# Substitutions in an antibody Fv against chorismate mutase

The target was an Actinoplanes chorismate mutase, possibly a single domain of the enzyme.

Target sequence: MSAETTTKMDQNTGAAEPLAAEEIRAIRERIDEIDQQIIDLWQERARLSQTVGKTRMASGGTRLVLSREREIVERFREALGPDGAQVALMILRAGRGPL

The site was mostly helical and rich in arginine, with hydrophobic residues and glutamates interspersed.

Starting Fv: VH: QVQLQESGPGLVKPSETLSLTCTVSGGSISSINVELTWIRQSPGKGLEWIGHIYNGETIYYNPSLKSRLTISIDTSKTQFSLKLSSVTAADTAIYYCVRTDFDSVDTIWGQGTMVTVSS VL: DIQMTQSPSSLSASVGDRVTITCQASQDVLIWVNWYQQKPGKAPKLLIYDADTLETGVPSRFSGSGSGTDFTFTISSLQPEDIATYFCQHVILVPLAFGGGTKVEIK

The two are predicted to dock like this:
Amino acid sequence: MSAETTTKMDQNTGAAEPLAAEEIRAIRERIDEIDQQIIDLWQERARLSQTVGKTRMASGGTRLVLSREREIVERFREALGPDGAQVALMILRAGRGPL
Amino acid sequence: QVQLQESGPGLVKPSETLSLTCTVSGGSISSINVELTWIRQSPGKGLEWIGHIYNGETIYYNPSLKSRLTISIDTSKTQFSLKLSSVTAADTAIYYCVRTDFDSVDTIWGQGTMVTVSS
Amino acid sequence: DIQMTQSPSSLSASVGDRVTITCQASQDVLIWVNWYQQKPGKAPKLLIYDADTLETGVPSRFSGSGSGTDFTFTISSLQPEDIATYFCQHVILVPLAFGGGTKVEIK
């Protein structure tokens, strides 16, 4: 069973190019790699964020968490649009440990 | 002790510019982690966030008002201001200024000033 | 934009009653909800921040709870001086938004 390949047709022959299917496979492999990197970074960020949260609670003095989280949400919205704000809220929720 | 006081004309004609100033005493207005906010309250829309200045630098506006709205700060007078252009009767409200200090977890409201938009 | 839907719009209760007011956010606001009390002719006063933390000087009969989208404000034993309108507010994303308010009266 051959893989689906319709990215571009050769105008002289009408045959699907084998390279188009290989290019699609390579792109999918790169996307899978990127997805894994996002997962790993998400988990690392969550661990670091929980460490910062525990440190702020132990210090007892500063209420900077809201201003920091609002700044993060705005940064993601600026970079990624309205959906970026939602991504930021999800990342911030993942970073919450016990308070 | 921090205190805030709104000042400005109580009556503004339609299509003109509403201009208010908040004078802050007993506290900084440009320090790190200080937020200066304008809020209004009307019978039809309740409490509505207008916009704020964070760290004396970064200004955010309510998108519904942004095209008509300017918020500014004067650190030498310890004041921050609101200008809302092209007003209509829908802009009639009590206007409050608010200072939040995220370090001391302190939120102080002014008394509010009534602004009526009428011929 | 994130809307805050507050319920009920008004209520009437006796002195000593437990009063419960709710707010629902249209999207996740984590814990970043404030609760305010406004007495007639006065500016709002912050009672609770971070969903459940009492502002300095606020009587312990006031409490808050919740996270995410569902938030609750409670007066454990209503007092005559608690006649006011109460508001929730989320503060995580521009534009910040208030609930519609709950007018609390003594019957």
């Amino acid at each position: 069973m051959s893989a689906e390949t319709t990215t571009k047709m050769d105008q002289n022959t009408g045959a699907a190019e084998p390279l188009a299917a290989e290019e699609i496979r390579a792109i999918r492999e790169r996307i899978d790699e990127i997805d894994q990197q996002i997962i790993d970074l998400w988990q690392e960020r969550a661990r670091l964020s929980q460490t910062v949260g525990k440190t702020r609670m132990a210090s007892g003095g500063t209420r900077l968490v809201l201003s920091r989280e609002r700044e993060i949400v705005e940064r993601f919205r600026e970079a990624l649009g309205p959906d970026g704000a939602q991504v930021a809220l999800m990342i911030l929720r993942a970073g919450r440990g016990p308070l | 002790q921090v205190q805030l006081q709104e000042s400005g004309p109580g009556l503004v004609k339609p299509s003109e510019t509403l201009s208010l100033t908040c004078t802050v005493s007993g506290g900084s207005i440009s320090s790190i982690n200080v937020e200066l906010t304008w809020i209004r309250q009307s019978p039809g829309k309740g409490l509505e966030w207008i916009g704020h200045i964070y760290n004396g630098e970064t200004i955010y506006y309510n998108p519904s008002l942004k095209s008509r709205l300017t918020i500014s700060i004067d650190t030498s007078k310890t004041q921050f201001s609101l200008k809302l252009s092209s007003v209509t009767a829908a802009d009639t409200a009590i206007y409050y200024c608010v200072r939040t200090d995220f370090d001391s977890v302190d939120t102080i409201w002014g008394q509010g000033t009534m602004v009526t938009v009428s011929s | 934009d994130i809307q805050m839907t507050q319920s009920p719009s008004s209520l009437s209760a006796s002195v000593g009653d437990r009063v419960t007011i709710t707010c629902q956010a249209s999207q996740d606001v984590l814990i970043w909800v404030n609760w305010y009390q406004q007495k007639p002719g006065k500016a709002p006063k912050l009672l609770i921040y971070d969903a459940d933390t009492l502002e300095t000087g606020v009587p312990s009969r006031f409490s808050g709870s919740g996270s995410g989208t569902d938030f609750t404000f409670t007066i454990s034993s209503l007092q005559p001086e608690d006649i006011a309108t109460y508001f929730c507010q989320h503060v995580i994303l521009v534009p910040l938004a208030f609930g519609g308010g709950t007018k609390v009266e003594i019957k």

Numbering runs sequentially along each chain, without an antibody scheme. Binder residues carry VH or VL; unprefixed residues belong to the target. All structures, and every gain, loss or lack of effect, were computed rather than measured. Each variant was made from the baseline, the best design so far, and compared with it.

## VH N33Y + VH Y54F + VL I31V + VL L96V

VH N33 rested against L64 and VH Y54 hydrogen-bonded to S67, while VL I31 grazed R96 and VL L96 grazed R70. The variant was predicted to be strongly deleterious. It could not be placed reliably, so contacts offered no explanation.

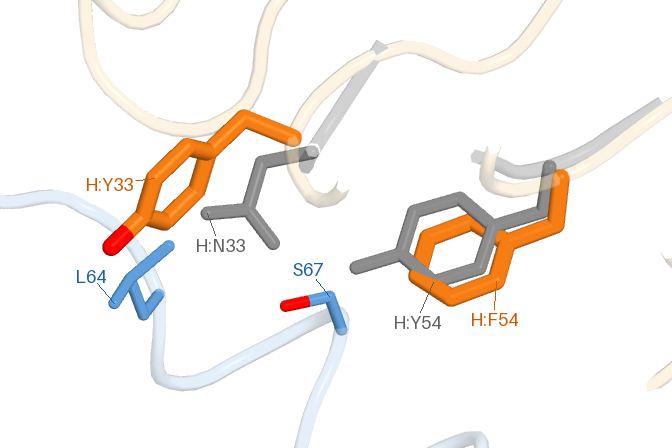
VH Y54F + VH N33Y overlaid on the baseline pose near L64 and S67, with old side chains gray, new ones orange and target residues blue. Here and below, any dashes link polar atoms that lie close in one sampled model; some don't hold up in repeat predictions, and the text doesn't count them.

## VL L30F + VL V91S

VL L30 nestled among L89, L92, R93 and R96; VL V91 touched L66 and made a backbone hydrogen bond to R70. The prediction was deleterious, with no dependable pose. Crowding by phenylalanine or poorer packing by serine may have contributed.

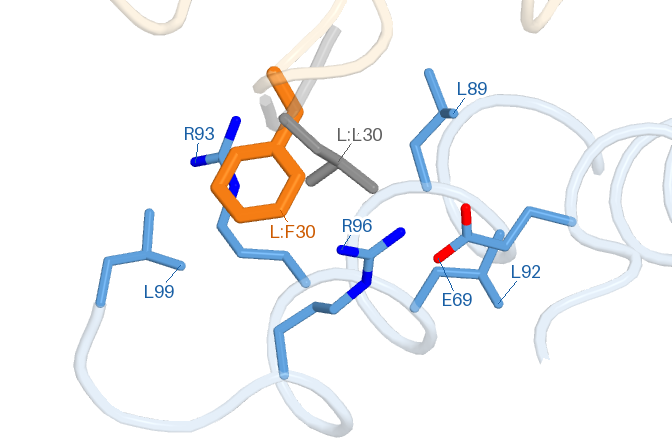
VL L30F among L89, L92, R93 and R96.

## VH E35Q + VH H52Y + VH Y60R + VL I31R

VH E35 formed a salt bridge with R70, which VH H52 brushed. VH Y60 lay against E74, and VL I31 grazed R96. These substitutions were predicted to be deleterious. The pose was uncertain, but removing an acid and adding arginines plausibly suited this basic site poorly.

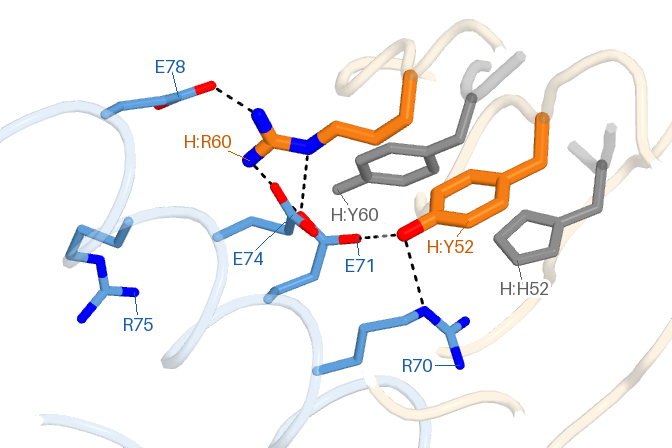
VH Y60R + VH H52Y near R70 and E74.

## VL V94N

In CDR-L3, VL V94 made a backbone hydrogen bond to R77. Asparagine was predicted to be beneficial and entered the baseline. It kept that bond and added one to E74, while VH F102 gained contact with S67. The amide probably helped by offering E74 a polar partner, which valine's side chain could not.

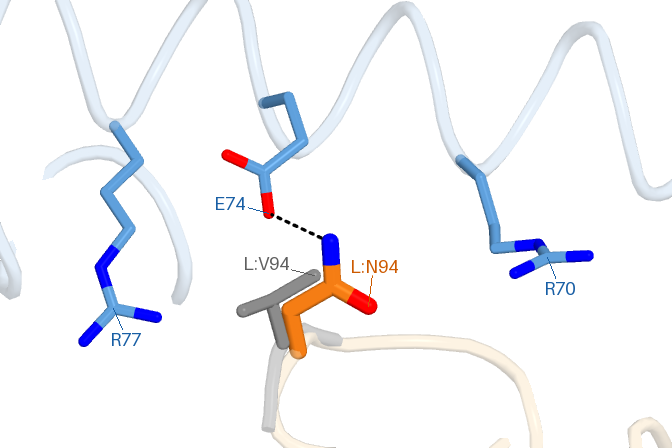
VL V94N beside R70, E74 and R77.

## VL I92G + VL N94H

VL I92 sat against E69, R70, V73 and L89, and VL N94 bonded to E74 and R77. A strongly deleterious effect was predicted. Histidine preserved the bonds, but glycine only skimmed R70. Lost isoleucine packing was the likelier cause, although neither substitution was tested alone.

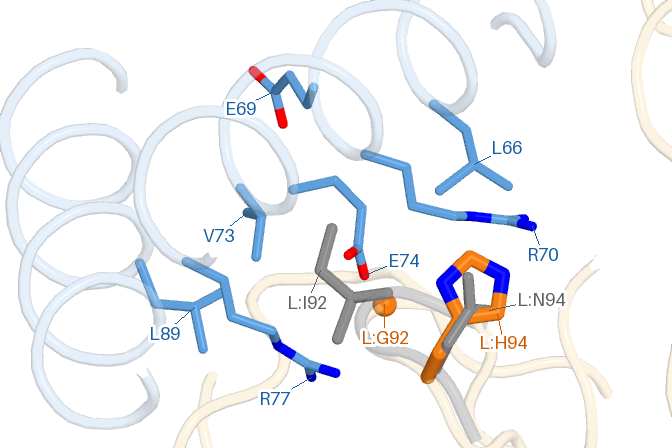
VL I92G + VL N94H with E69, R70, V73, E74, R77 and L89.

## VH Y54F + VH F102L + VH V105N + VL N94P

VH Y54 and VH F102 met S67, VH F102 and VH V105 met R63, and VL N94 bonded to E74 and R77. This combination was predicted to be deleterious. VH L102 lay against R70 instead, and the other new residues made no lasting contact, suggesting losses spread over several loops.

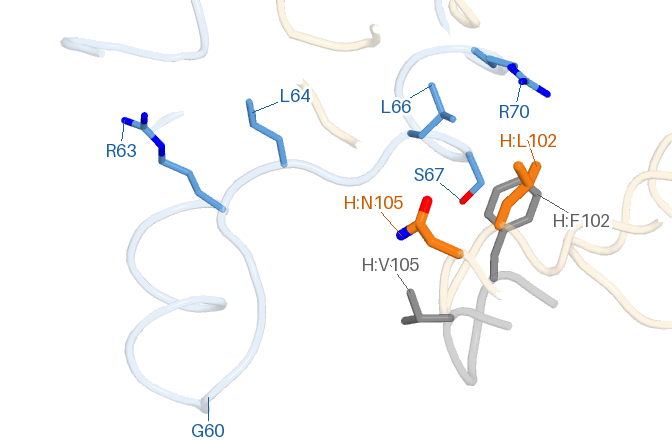
VH F102L + VH V105N near R63, S67 and R70.

## VL L30G + VL Y49E + VL D50N + VL L93T

VL L30 contacted L92, R93 and R96, framework residue VL Y49 met R63, and VL D50 met T62. VL L93 lightly touched V73, R77 and A85. The predicted effect was strongly deleterious, and no reliable pose emerged. Stripping the side chain from VL L30 was one possible cause.

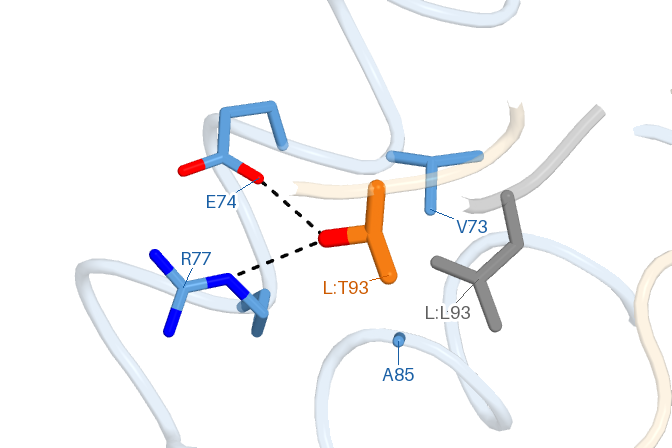
VL L93T near V73, R77 and A85.

## VH F102I + VH V105D + VH D106E + VL I92V

In CDR-H3, VH F102 touched R63 and S67, VH V105 touched R63, and VH D106 had no stable partner. VL I92 covered the patch around V73. Together, the substitutions were predicted to be strongly deleterious. Without a trustworthy pose, the cause remained open.

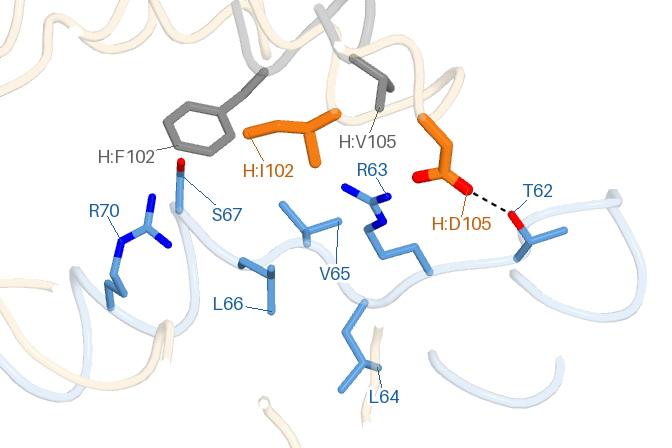
VH F102I + VH V105D near R63, L66 and S67.

## VH F102L + VL Y49F + VL V91A + VL I92P

VH F102 and VL Y49 both contacted R63, while VL V91 and VL I92 covered L66, E69, R70, V73 and L89. This variant was predicted to be strongly deleterious. Its placement was unresolved, though alanine and proline could have weakened CDR-L3 packing or distorted the loop.

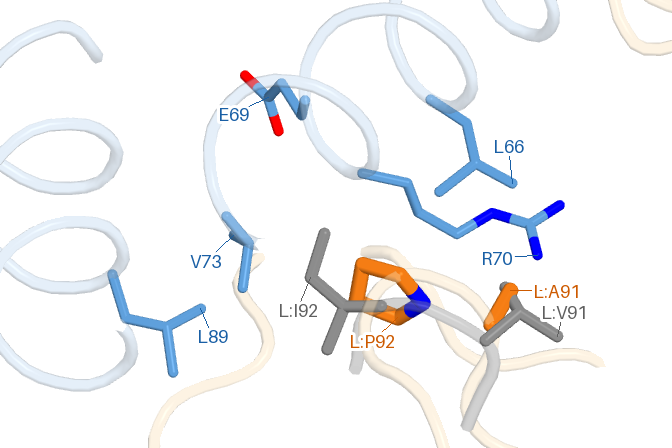
VL I92P + VL V91A overlaid on the baseline pose near L66, R70, V73 and L89.

## VH Y54F + VH F102L + VH D103E + VL L93E

VH Y54 bonded to S67, and VH F102 leaned on R63 and S67. VH D103 only brushed L64, as VL L93 did V73, R77 and A85. The prediction came out strongly deleterious, with no credible pose to explain it.

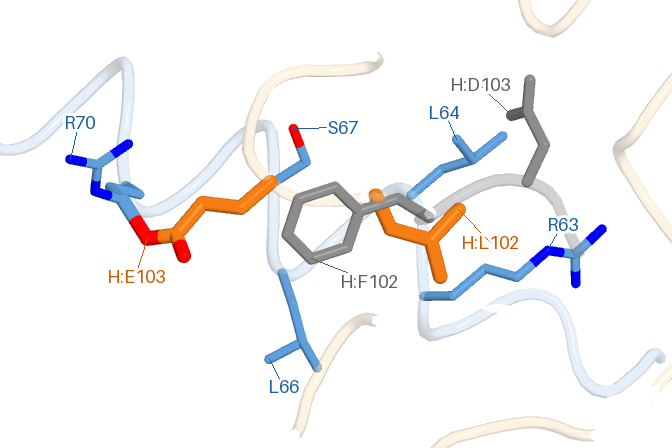
VH F102L + VH D103E near R63, L64 and S67.

## VH L36W + VH Y54F + VL V91E + VL L96E

VH L36 had no lasting target contact, and VH Y54 bonded to S67. VL V91 touched L66 and made a backbone bond to R70, which VL L96 grazed. The set was predicted to be beneficial, and all four substitutions were carried forward.

VL E91 kept valine's contacts and formed salt bridges with R63 and R70; VL E96 also paired with R70. VH F54 still touched S67 without the hydrogen bond, and VH W36 made no steady contact. Elsewhere, VL D50 paired with R63, while VL N94 lost its E74 bond. Charge complementarity probably drove the gain, though no substitution was isolated.

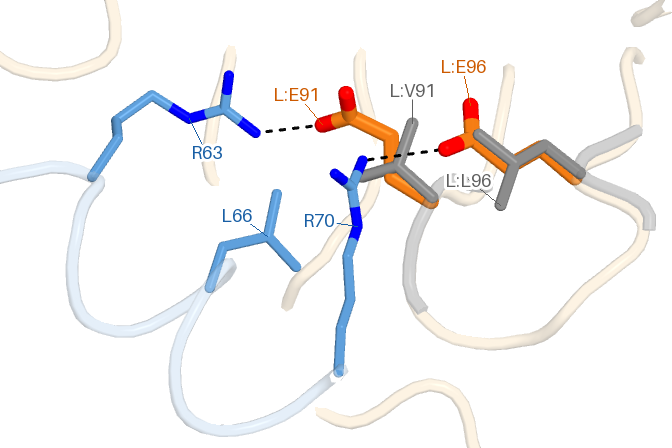
VL V91E + VL L96E with R63, L66 and R70.

## VH I32S + VH V105D

VH I32 lacked a stable target partner, and VH V105 rested on R63. The pair was predicted to be neutral and was not kept. VH S32 likewise found no partner, and VH D105 touched R63 without forming a salt bridge. Merely placing an acid near arginine apparently was not enough.

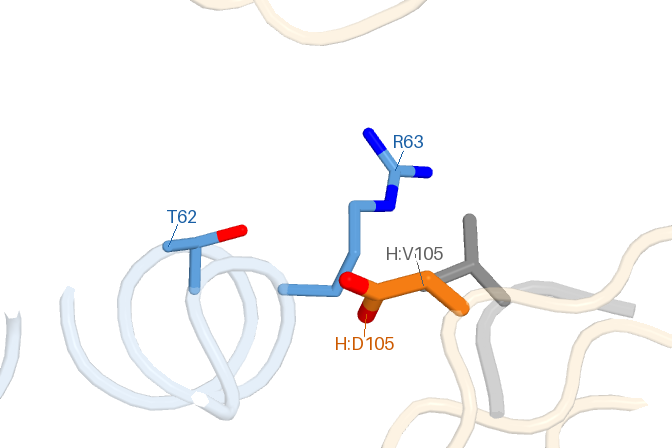
VH V105D beside T62 and R63.

## VH H52K + VL D28E + VL L30T + VL L93M

VH H52 brushed R70, VL D28 paired with R93, VL L30 lay among L89, L92, R93 and R96, and VL L93 touched R77. A deleterious effect was predicted. VL E28 kept the salt bridge and added packing, and VL M93 met V73. However, VH K52 brought positive charge close to R70, and VL T30 retained only R93. Repulsion and lost leucine packing likely outweighed the additions.

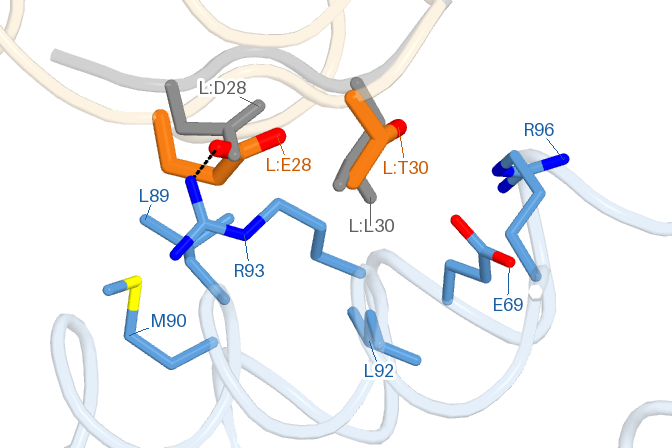
VL L30T + VL D28E near L89, M90, L92, R93 and R96.

## VH T100E + VL I31P

VH T100 in CDR-H3 made glancing contact with R63, as VL I31 in CDR-L1 did with R96. Predicted to be beneficial, this variant became the baseline. VH E100 formed a salt bridge with R63, VL P31 settled against R96, and framework residue VL S67 hydrogen-bonded to R93. VL E91 lost its bonds to R70, and VH F102 left L66. The new charge pair, a proline-stiffened loop, or both may have more than compensated.

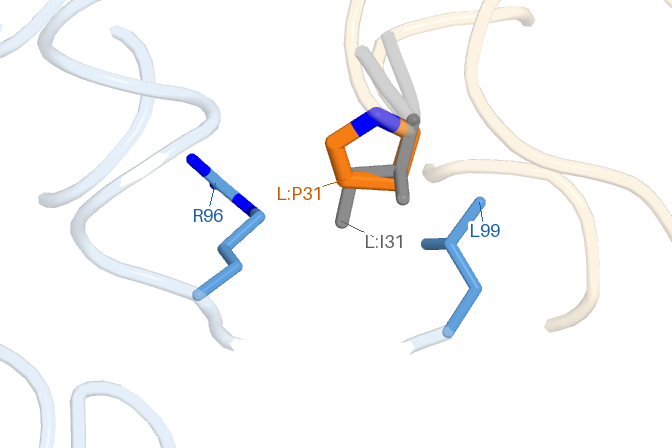
VL I31P beside R96 and L99.

## VH Y60E + VL P31W

VH Y60 lay against E74, and VL P31 against R96. Replacing them was predicted to be deleterious. Tryptophan still touched R96 and VL E91 regained its R70 bonds, but VL S67 lost its bond to R93. VH E60 sat close to E74, so repulsion between the acids plausibly contributed.

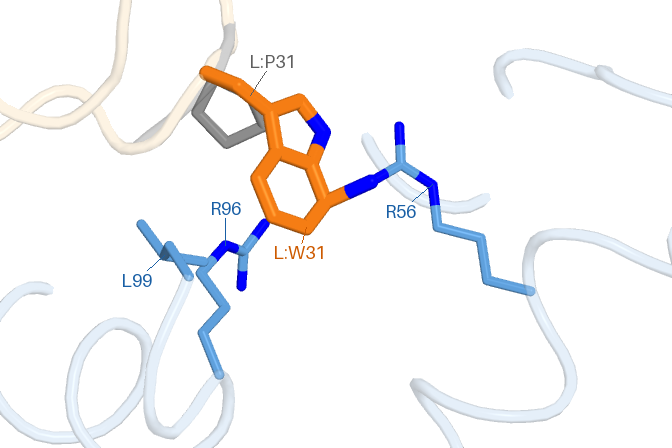
VL P31W near R56, R96 and L99.

## The final design

The best design carried VH L36W + VH Y54F + VH T100E + VL I31P + VL V91E + VL V94N + VL L96E. Relative to the start, this set was predicted to be strongly beneficial, with moderate confidence in the modelled interface.

Final Fv: VH: QVQLQESGPGLVKPSETLSLTCTVSGGSISSINVEWTWIRQSPGKGLEWIGHIFNGETIYYNPSLKSRLTISIDTSKTQFSLKLSSVTAADTAIYYCVREDFDSVDTIWGQGTMVTVSS VL: DIQMTQSPSSLSASVGDRVTITCQASQDVLPWVNWYQQKPGKAPKLLIYDADTLETGVPSRFSGSGSGTDFTFTISSLQPEDIATYFCQHEILNPEAFGGGTKVEIK

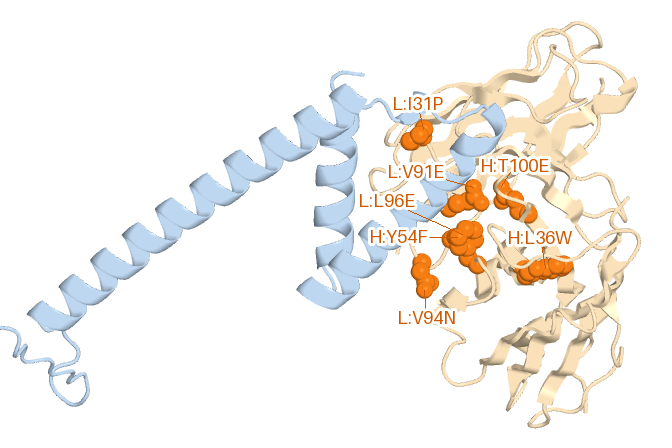
The whole final complex, with the target pale blue, the binder pale orange and side chains differing from the start as orange spheres.

## What this target wants from a binder

The predictions favored acids positioned to form salt bridges with arginines: VH E100, VL D50 and VL E91 with R63, VH E35 and VL E96 with R70, and VL D28 with R93.

They also favored keeping substantial hydrophobic side chains: VL L30 against L92, R93 and R96, VL I92 against V73 and L89, and VH F102 against R63 and S67. Every variant replacing these fared worse, though always with other substitutions present. VL W32, never varied, covered V65, L66 and E69. Polar VL N94 was the only substitution favored in isolation, although its E74 bond did not persist.

The predictions argued against trimming those hydrophobic anchors, placing positive charge beside R70, or placing an acid against E74.